Mutating a helical minibinder against ribosomal protein uS9

The starting design is a 90-residue minibinder with four helices, and it sits with its first helix laid across the β-strands of its target, the bacterial small ribosomal subunit protein uS9. All structures and binding changes here are computed rather than measured, and reflect how a prediction model rates each variant's interface.

Target sequence: MSQTTQPIMATGRRKTATAVAFLKEGSGNIIINGRSVDEYFGGNIAQKHEAISPLLVTNLKNKLDIKIKAEGGGITGQAGAIKLAIARALVEFNPDLKPLLKKHGMLKRDPRMVERKKPGKPKARKSFQWTKR

Starting binder sequence: DKEALRRTLRLERELHMDAVRESGEFTEEERRTLEDVVERLNESIVEYGEDNVDLPITKEEYDLLVRARNSDDDAVRYYFKRVVDIIERQ

A model of the two together, with the target as the first chain:
């Protein structure tokens, strides 16, 4: 039995499209919204190639299993969001990949990433009330 | 922004609820309970931030979250460890 490394989750955005990728060691199974990459992008080879390009430049396509949920925008925007999500997950998987992915422009940062700042209850409830005494 | 965070949290939930279903470790009722708790957690995160969550849960809900945190499935265990950590940090 082989123990996989800890799984990794990362997010990518491109304008109105968002993708979340969940990555672990595996054998090359890539699933997008419950479909294979080919099913998701149909016959549009350019969008497919763009979406998985981080796996291609790192030569990791056959070594990782990745599940992806994506929504928003059009399929072209989603391909870009997926690309960014995969690239970010790969950096966490192996930080040595960061210079290569950065060189190919696959780690573009979005400065509009939201930090929620909202006054709310300063004190939140604990997970349950009855454990005390 | 809030809409982007809400979308991100929803996609994370959908991805991991798929893993819960595929694991075979939970009944349909248990899966509905897990999803409901996570949906309420996510709404509280969007409204108040991850550090100010207001989420009352029952003992049954808590026990189920702990079972999920101890799942044999890597994705289920990963996700529900984060969920429980957020709740207990409050």
């Amino acid at each position: 039995m082989s123990q996989t490394t800890q799984p990794i989750m990362a997010t990518g955005r491109r304008k109105t499209a968002t993708a979340v990728a969940f990555l672990k060691e595996g054998s090359g199974n890539i699933i997008i919204n419950g479909r294979s990459v080919d099913e998701y992008f149909g016959g549009n080879i350019a969008q497919k190639h763009e979406a998985i390009s981080p796996l291609l430049v790192t030569n990791l396509k056959n070594k990782l299993d990745i599940k992806i949920k994506a929504e928003g925008g059009g399929i072209t925007g989603q391909a870009g969001a997926i690309k960014l999500a995969i690239a970010r997950a790969l950096v966490e998987f192996n930080p040595d990949l960061k210079p290569l992915l950065k060189k190919h422009g696959m780690l573009k940062r979005d400065p509009r990433m939201v930090e929620r700042k909202k006054p709310g209850k300063p004190k939140a409830r604990k997970s349950f009330q009855w454990t005390k005494r | 922004d809030k809409e982007a965070l809400r979308r991100t949290l929803r996609l994370e939930r959908e991805l991991h609820m798929d893993a819960v279903r595929e694991s075979g470790e939970f009944t349909e009722e248990e899966r509905r309970t897990l999803e409901d708790v996570v949906e309420r957690l996510n709404e509280s995160i969007v409204e108040y931030g991850e550090d100010n969550v207001d989420l009352p849960i029952t003992k049954e809900e808590y026990d189920l979250l702990v079972r999920a945190r101890n799942s044999d499935d890597d994705a289920v265990r990963y996700y529900f460890k984060r969920v429980v950590d957020i709740i207990e940090r409050q």

Along helix 1, binder R7 lies against target T18 and E71, and both R7 and R10 form salt bridges with that glutamate. Binder T8 touches target T11 and hydrogen bonds to target R13. In the middle of the helix, L11 rests on target T18, V20, K69 and E71, and L15 on target F22 and K69. Beside them, binder E12 meets target M9 and V20, and binder H16 meets target M9 and F22. Further along, binder D18 and E22 pair with target K69 and K67, respectively. From helix 4, A75 touches target F22, and Y78 covers target P7, M9 and F22. From helix 3, K59 and Y62 reach W130 and F128 in the target's tail. Each mutant is made from, and compared with, the best design so far, which we call the template.

The predicted grip of the L15K mutant on the target loosens sharply. The leucine lies against target F22 and K69, whereas with lysine the model cannot place the binder reliably. The likely trouble is that a hydrocarbon side chain suited to an aromatic ring gives way to a positive charge right beside a target lysine.

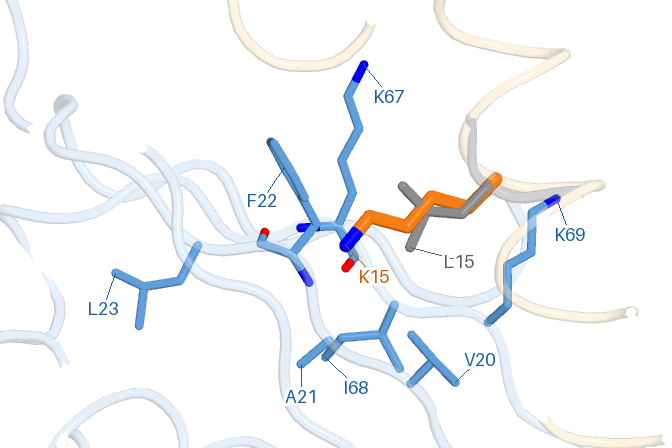
L15K is overlaid on the template's pose near target V20, F22, K67, I68 and K69, with the old side chain gray, the new one orange and target residues blue. Throughout, dashed lines are the polar contacts of just the one model drawn; the text goes by what most predictions agree on, which may be fewer bonds.

If E12T+H16L+V46W is introduced into the binder, binding is expected to weaken. At binder position 12, threonine keeps target M9 but trades V20 for F22. At 16, leucine only grazes target F22, where histidine lay against both M9 and F22. Position 46, in helix 2, makes no lasting contact either way. The binder shifts: L15 gains target V20 and K67 and A75 gains target P7, but T8 loses its hydrogen bond to target R13 and Y78 comes off target M9 and F22. Poorer coverage of that hydrophobic patch is a plausible cause, though the three mutations cannot be separated.

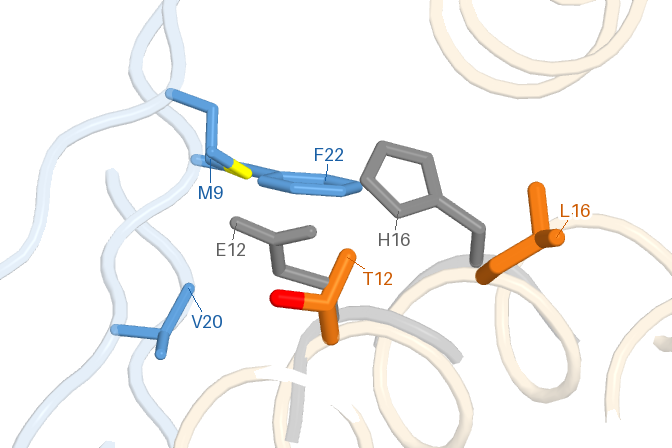
E12T and H16L are shown near target M9, V20 and F22, with the template overlaid on the mutant's pose.

Modeling suggests that, with R7F+L11D+E12D, the binder loses a great deal of affinity. No dependable pose emerges, so we can reason only from the old contacts. Phenylalanine cannot replace the salt bridge from R7 to target E71, and aspartate at 12 has less reach toward target M9 and V20. Aspartate at 11 would put a carboxylate against target V20 and near the like charge of E71. Any of these could contribute.

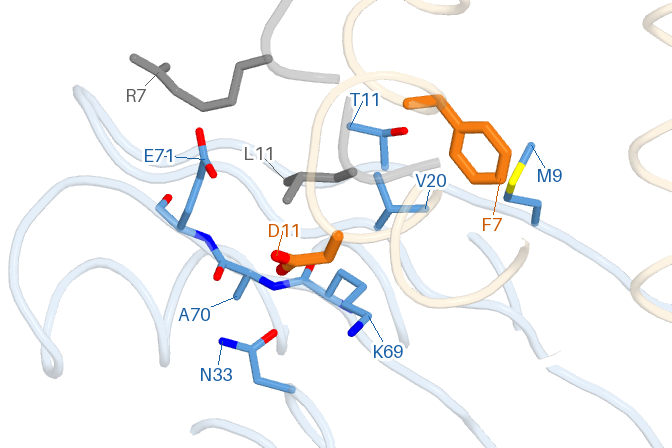
L11D and R7F are overlaid on the template's pose, with target residues including M9, T11, V20, K69 and E71.

The E12M mutant's predicted affinity sinks below the template's. Methionine lies against target M9 and V20 just as glutamate does, so the contacts do not explain the loss. Hydrophobic neighbors are evidently no guarantee that a greasier side chain will fare better.

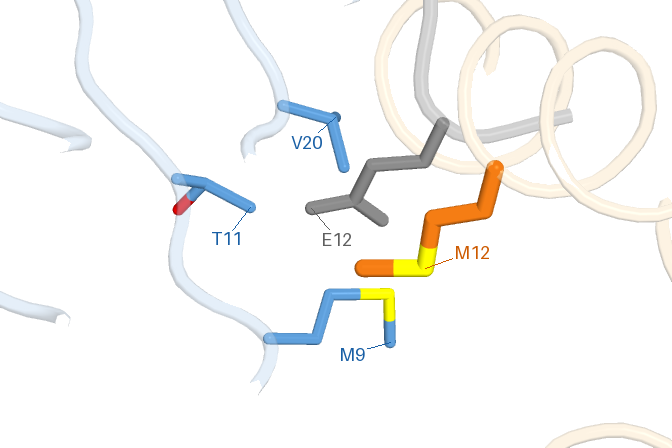
E12M is shown beside target M9, T11 and V20.

With Q90L in place, the binder underperforms the template in the prediction. Its terminal glutamine only brushes target K126, and leucine finds no stable partner. The pose shifts, however, and binder T8 loses its hydrogen bond to target R13, so the cost may be indirect.

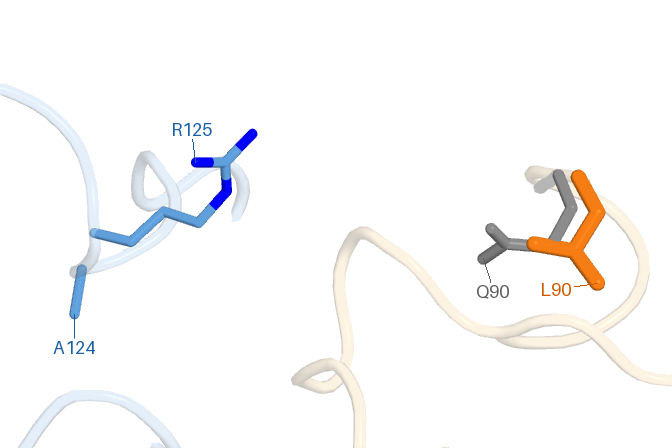
Q90L is shown with target A124 and R125.

The modelled grip of the E88M mutant loosens. This helix 4 glutamate has no persistent contact with the target, while methionine settles against F128 in the target's tail. Methionine on an aromatic ring is ordinarily a good pairing, so the new contact leaves the loss unexplained.

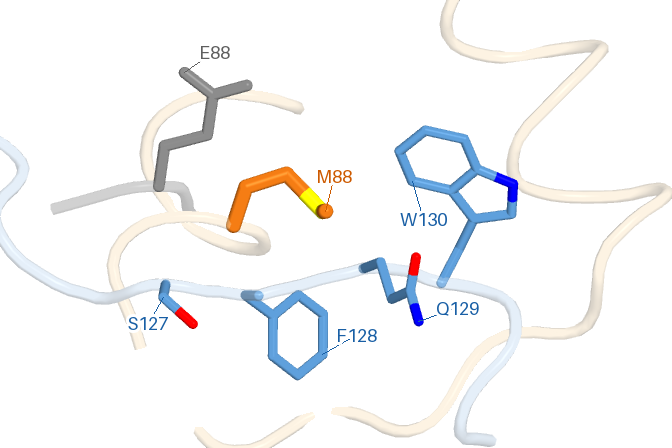
E88M is shown with target S127, F128, Q129 and W130.

If R10V is introduced, binding is predicted to weaken. The arginine forms a salt bridge with target E71, whereas the short, neutral valine holds on to nothing. The binder also moves, and its H16 leaves target M9. The missing charge pair is the simplest reading, though valine's low helix propensity may add to it.

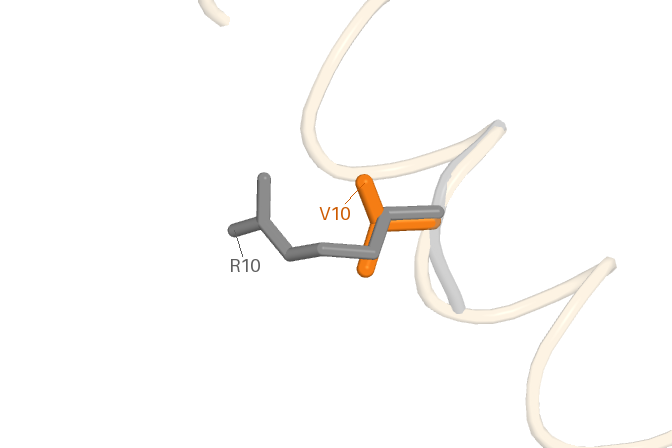
R10V is shown with the template overlaid on the mutant's pose and no target residue near enough to draw.

Modeling suggests that E88W costs the binder affinity. Where glutamate has no regular partner, tryptophan just skims target R125. Both hydrophobic replacements here fare worse, which may mean that the position prefers a charge, perhaps because the target's tail is rich in basic residues.

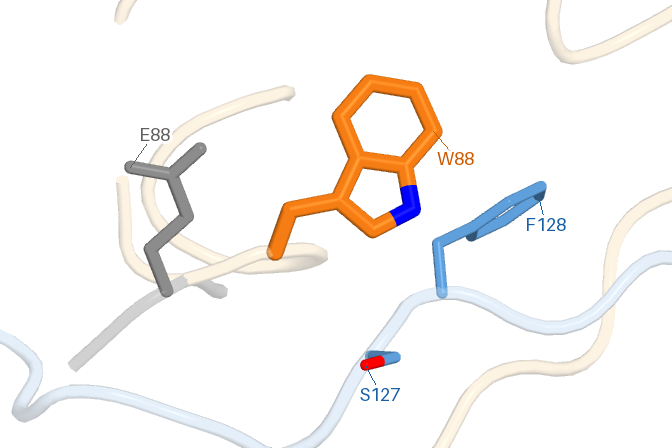
E88W is shown near target S127 and F128.

The Y78N mutant's computed affinity falls far below the template's. Tyrosine spans target P7, M9 and F22, and with asparagine the model finds no convincing way to seat the binder. A small polar amide probably cannot cover this nonpolar patch as a broad ring does. Since the mutation stands alone, it points to Y78 as an anchor.

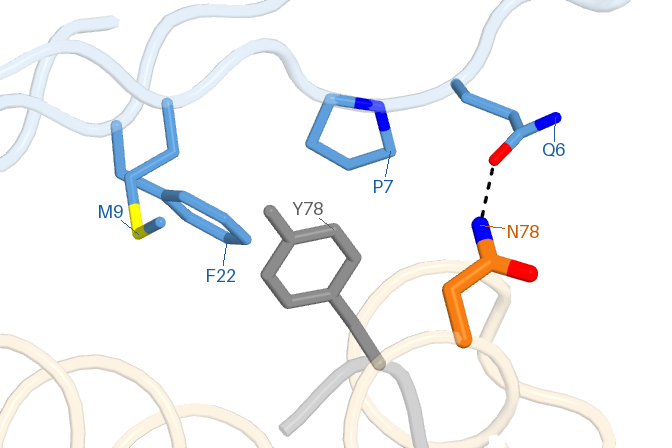
Y78N is shown with target Q6, P7, M9 and F22.

With A4W+L11D+Y62L in place, the binder is predicted to fall far short of the template. Before the change, binder A4 grazes target R13, L11 sits among target T18, V20, K69 and E71, and Y62 leans on target F128. Afterward the pose is too uncertain to read. Both mutants containing L11D end this way, which casts suspicion on burying an acid there, although it is never tested alone.

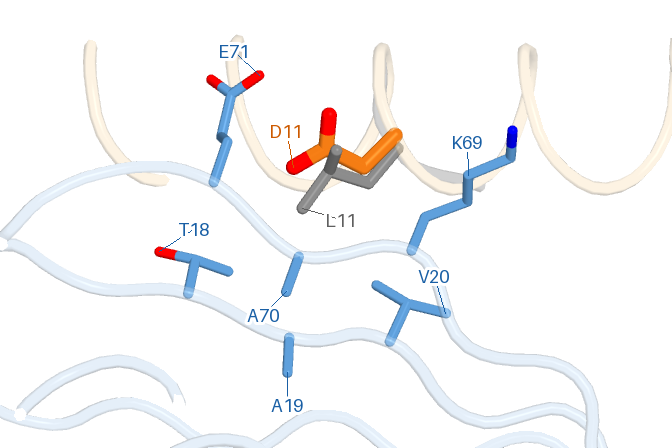
L11D is overlaid on the template's pose, with target residues including T18, V20, K69 and E71.

The predicted grip of the A75S mutant tightens markedly. Serine rests on target F22 just as alanine does, so the contacts offer no explanation for so large a gain. A small hydroxyl might suit the rim of the hydrophobic patch or subtly adjust helix 4, but that is conjecture. A75S is carried forward in the new template.

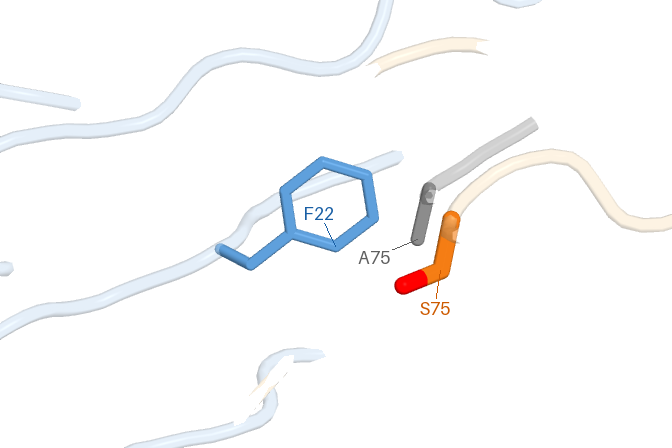
A75S is shown beside target F22.

If R7T+V38A+D85E is added to this template, binding is expected to improve. In the template, binder R7 lies on target T18 and E71, forms a salt bridge with the latter and hydrogen bonds to the backbone of target T16. Threonine keeps the packing and gives up both polar interactions. Binder positions 38 and 85 have no consistent target contact before or after. As the pose shifts, binder Y62 loses a contact it had with target W130, and binder E14 no longer sits close to target E71. Relief of that repulsion between acids may help, but no single mutation can take the credit. All three join A75S in the template.

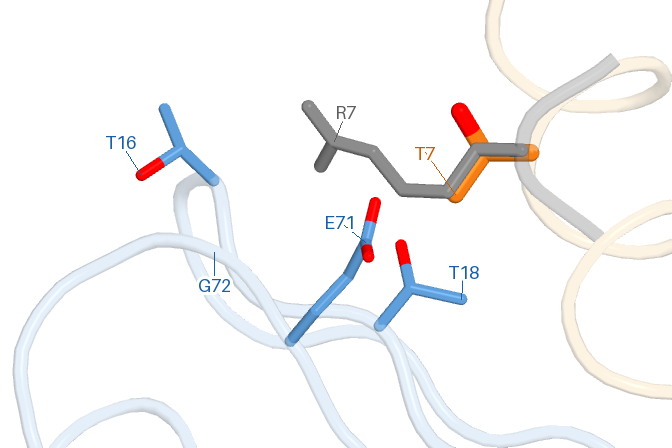
R7T is shown with target T16, T18, E71 and G72.

Modeling suggests that, with N42D+A68G+R82K, the binder roughly retains its affinity. Binder positions 42 and 68 stay out of regular contact, and lysine at 82 loses only the arginine's glancing touch on target M9, which seems to count for little. The template stays as it is.

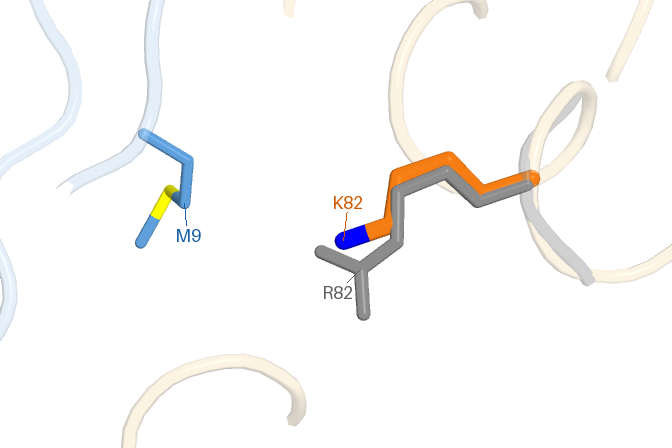
R82K is shown near target M9.

The E61D mutant's predicted affinity stays about level with the template's. The pose shifts, but neither acid at this helix 3 position engages the target in a lasting way, and the charge is conserved. The mutation is not kept.

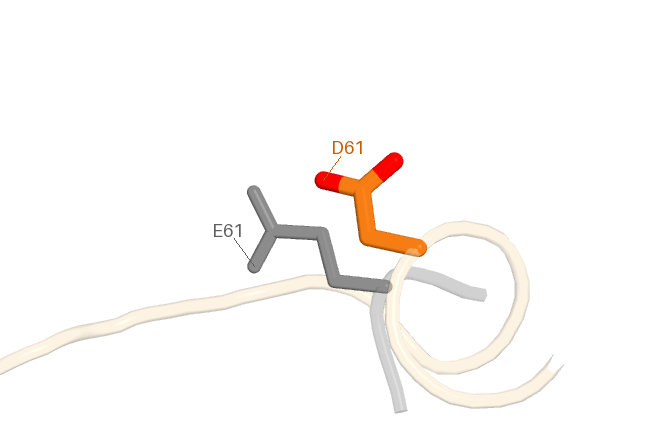
E61D is shown with no target residue close enough to draw.

With E39K in place, the binder roughly matches the template in the model. Neither glutamate nor lysine at this helix 2 position has a stable partner on the target, which is presumably why a charge reversal is tolerated despite some movement of the binder. The template is unchanged.

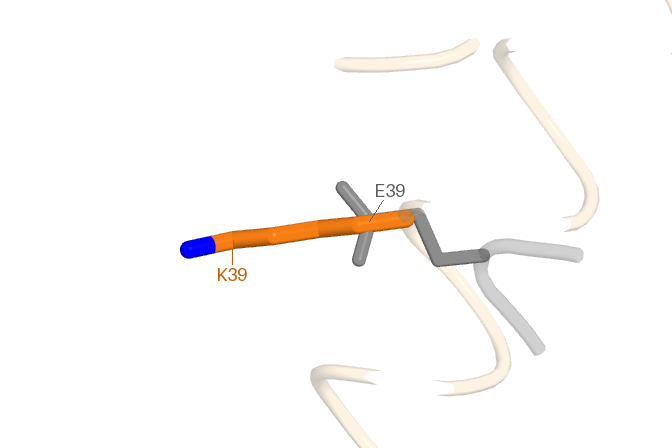
E39K is shown with no target residue in drawing range.

The computed grip of the D36S mutant neither tightens nor loosens appreciably. The binder again shifts, but this helix 2 position makes no sustained contact as aspartate or as serine, and the mutation is left behind.

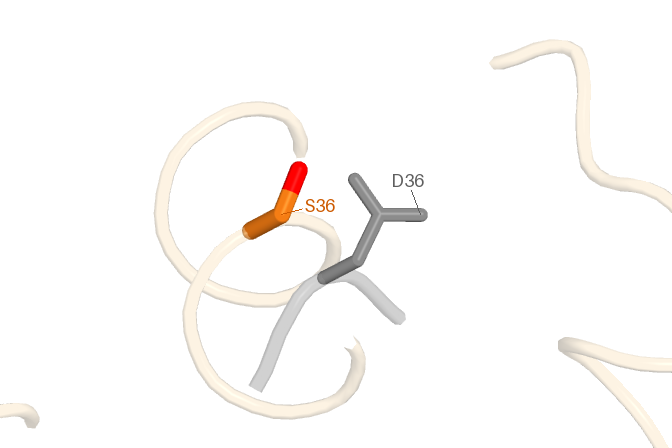
D36S is shown without target residues, none being near enough to draw.

The best design overall is therefore R7T+V38A+A75S+D85E, which has a confidently modelled interface and is predicted to bind far better than the starting design.

Final binder sequence: DKEALRTTLRLERELHMDAVRESGEFTEEERRTLEDVAERLNESIVEYGEDNVDLPITKEEYDLLVRARNSDDDSVRYYFKRVVEIIERQ

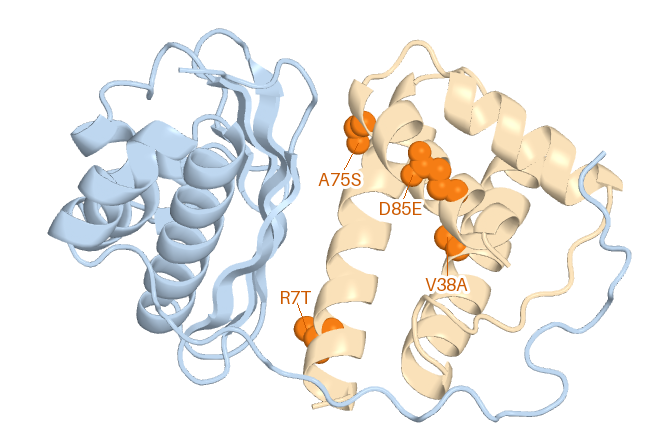
The whole final complex is shown with the target pale blue, the binder pale orange and the side chains that differ from the start as orange spheres.

What the predictions favor against this target is a helix that presents a nonpolar stripe to the strands, with an aromatic ring alongside. In the final design, binder L11 covers target T18, V20, K69 and E71, L15 covers target F22 and K67 through K69, and Y78 covers target P7, M9 and F22. The evidence is most direct for leucine at 15 and tyrosine at 78, and comes only from combined mutations for leucine at 11. Around these, the model prefers serine to alanine at binder position 75, against target F22, and glutamate to methionine at 12, against target M9 and V20. Binder H16 adds cover on target M9 and F22, while threonine suffices at 7, on target T18 and E71, and at 8, on target T11.

Complementary charges border this core: binder R10 with target E71, D18 with target K69, E22 with target K67 and D74 with target K24. Only the first of these pairs is probed by mutation, and the predictions favor keeping it. They argue against charged or small polar residues at binder positions 11, 15 and 78, and against hydrophobic replacements at 88 and 90, even one that adds a contact. Changes away from the interface, such as those at binder positions 36, 39 and 61, are tolerated but bring no predicted gain.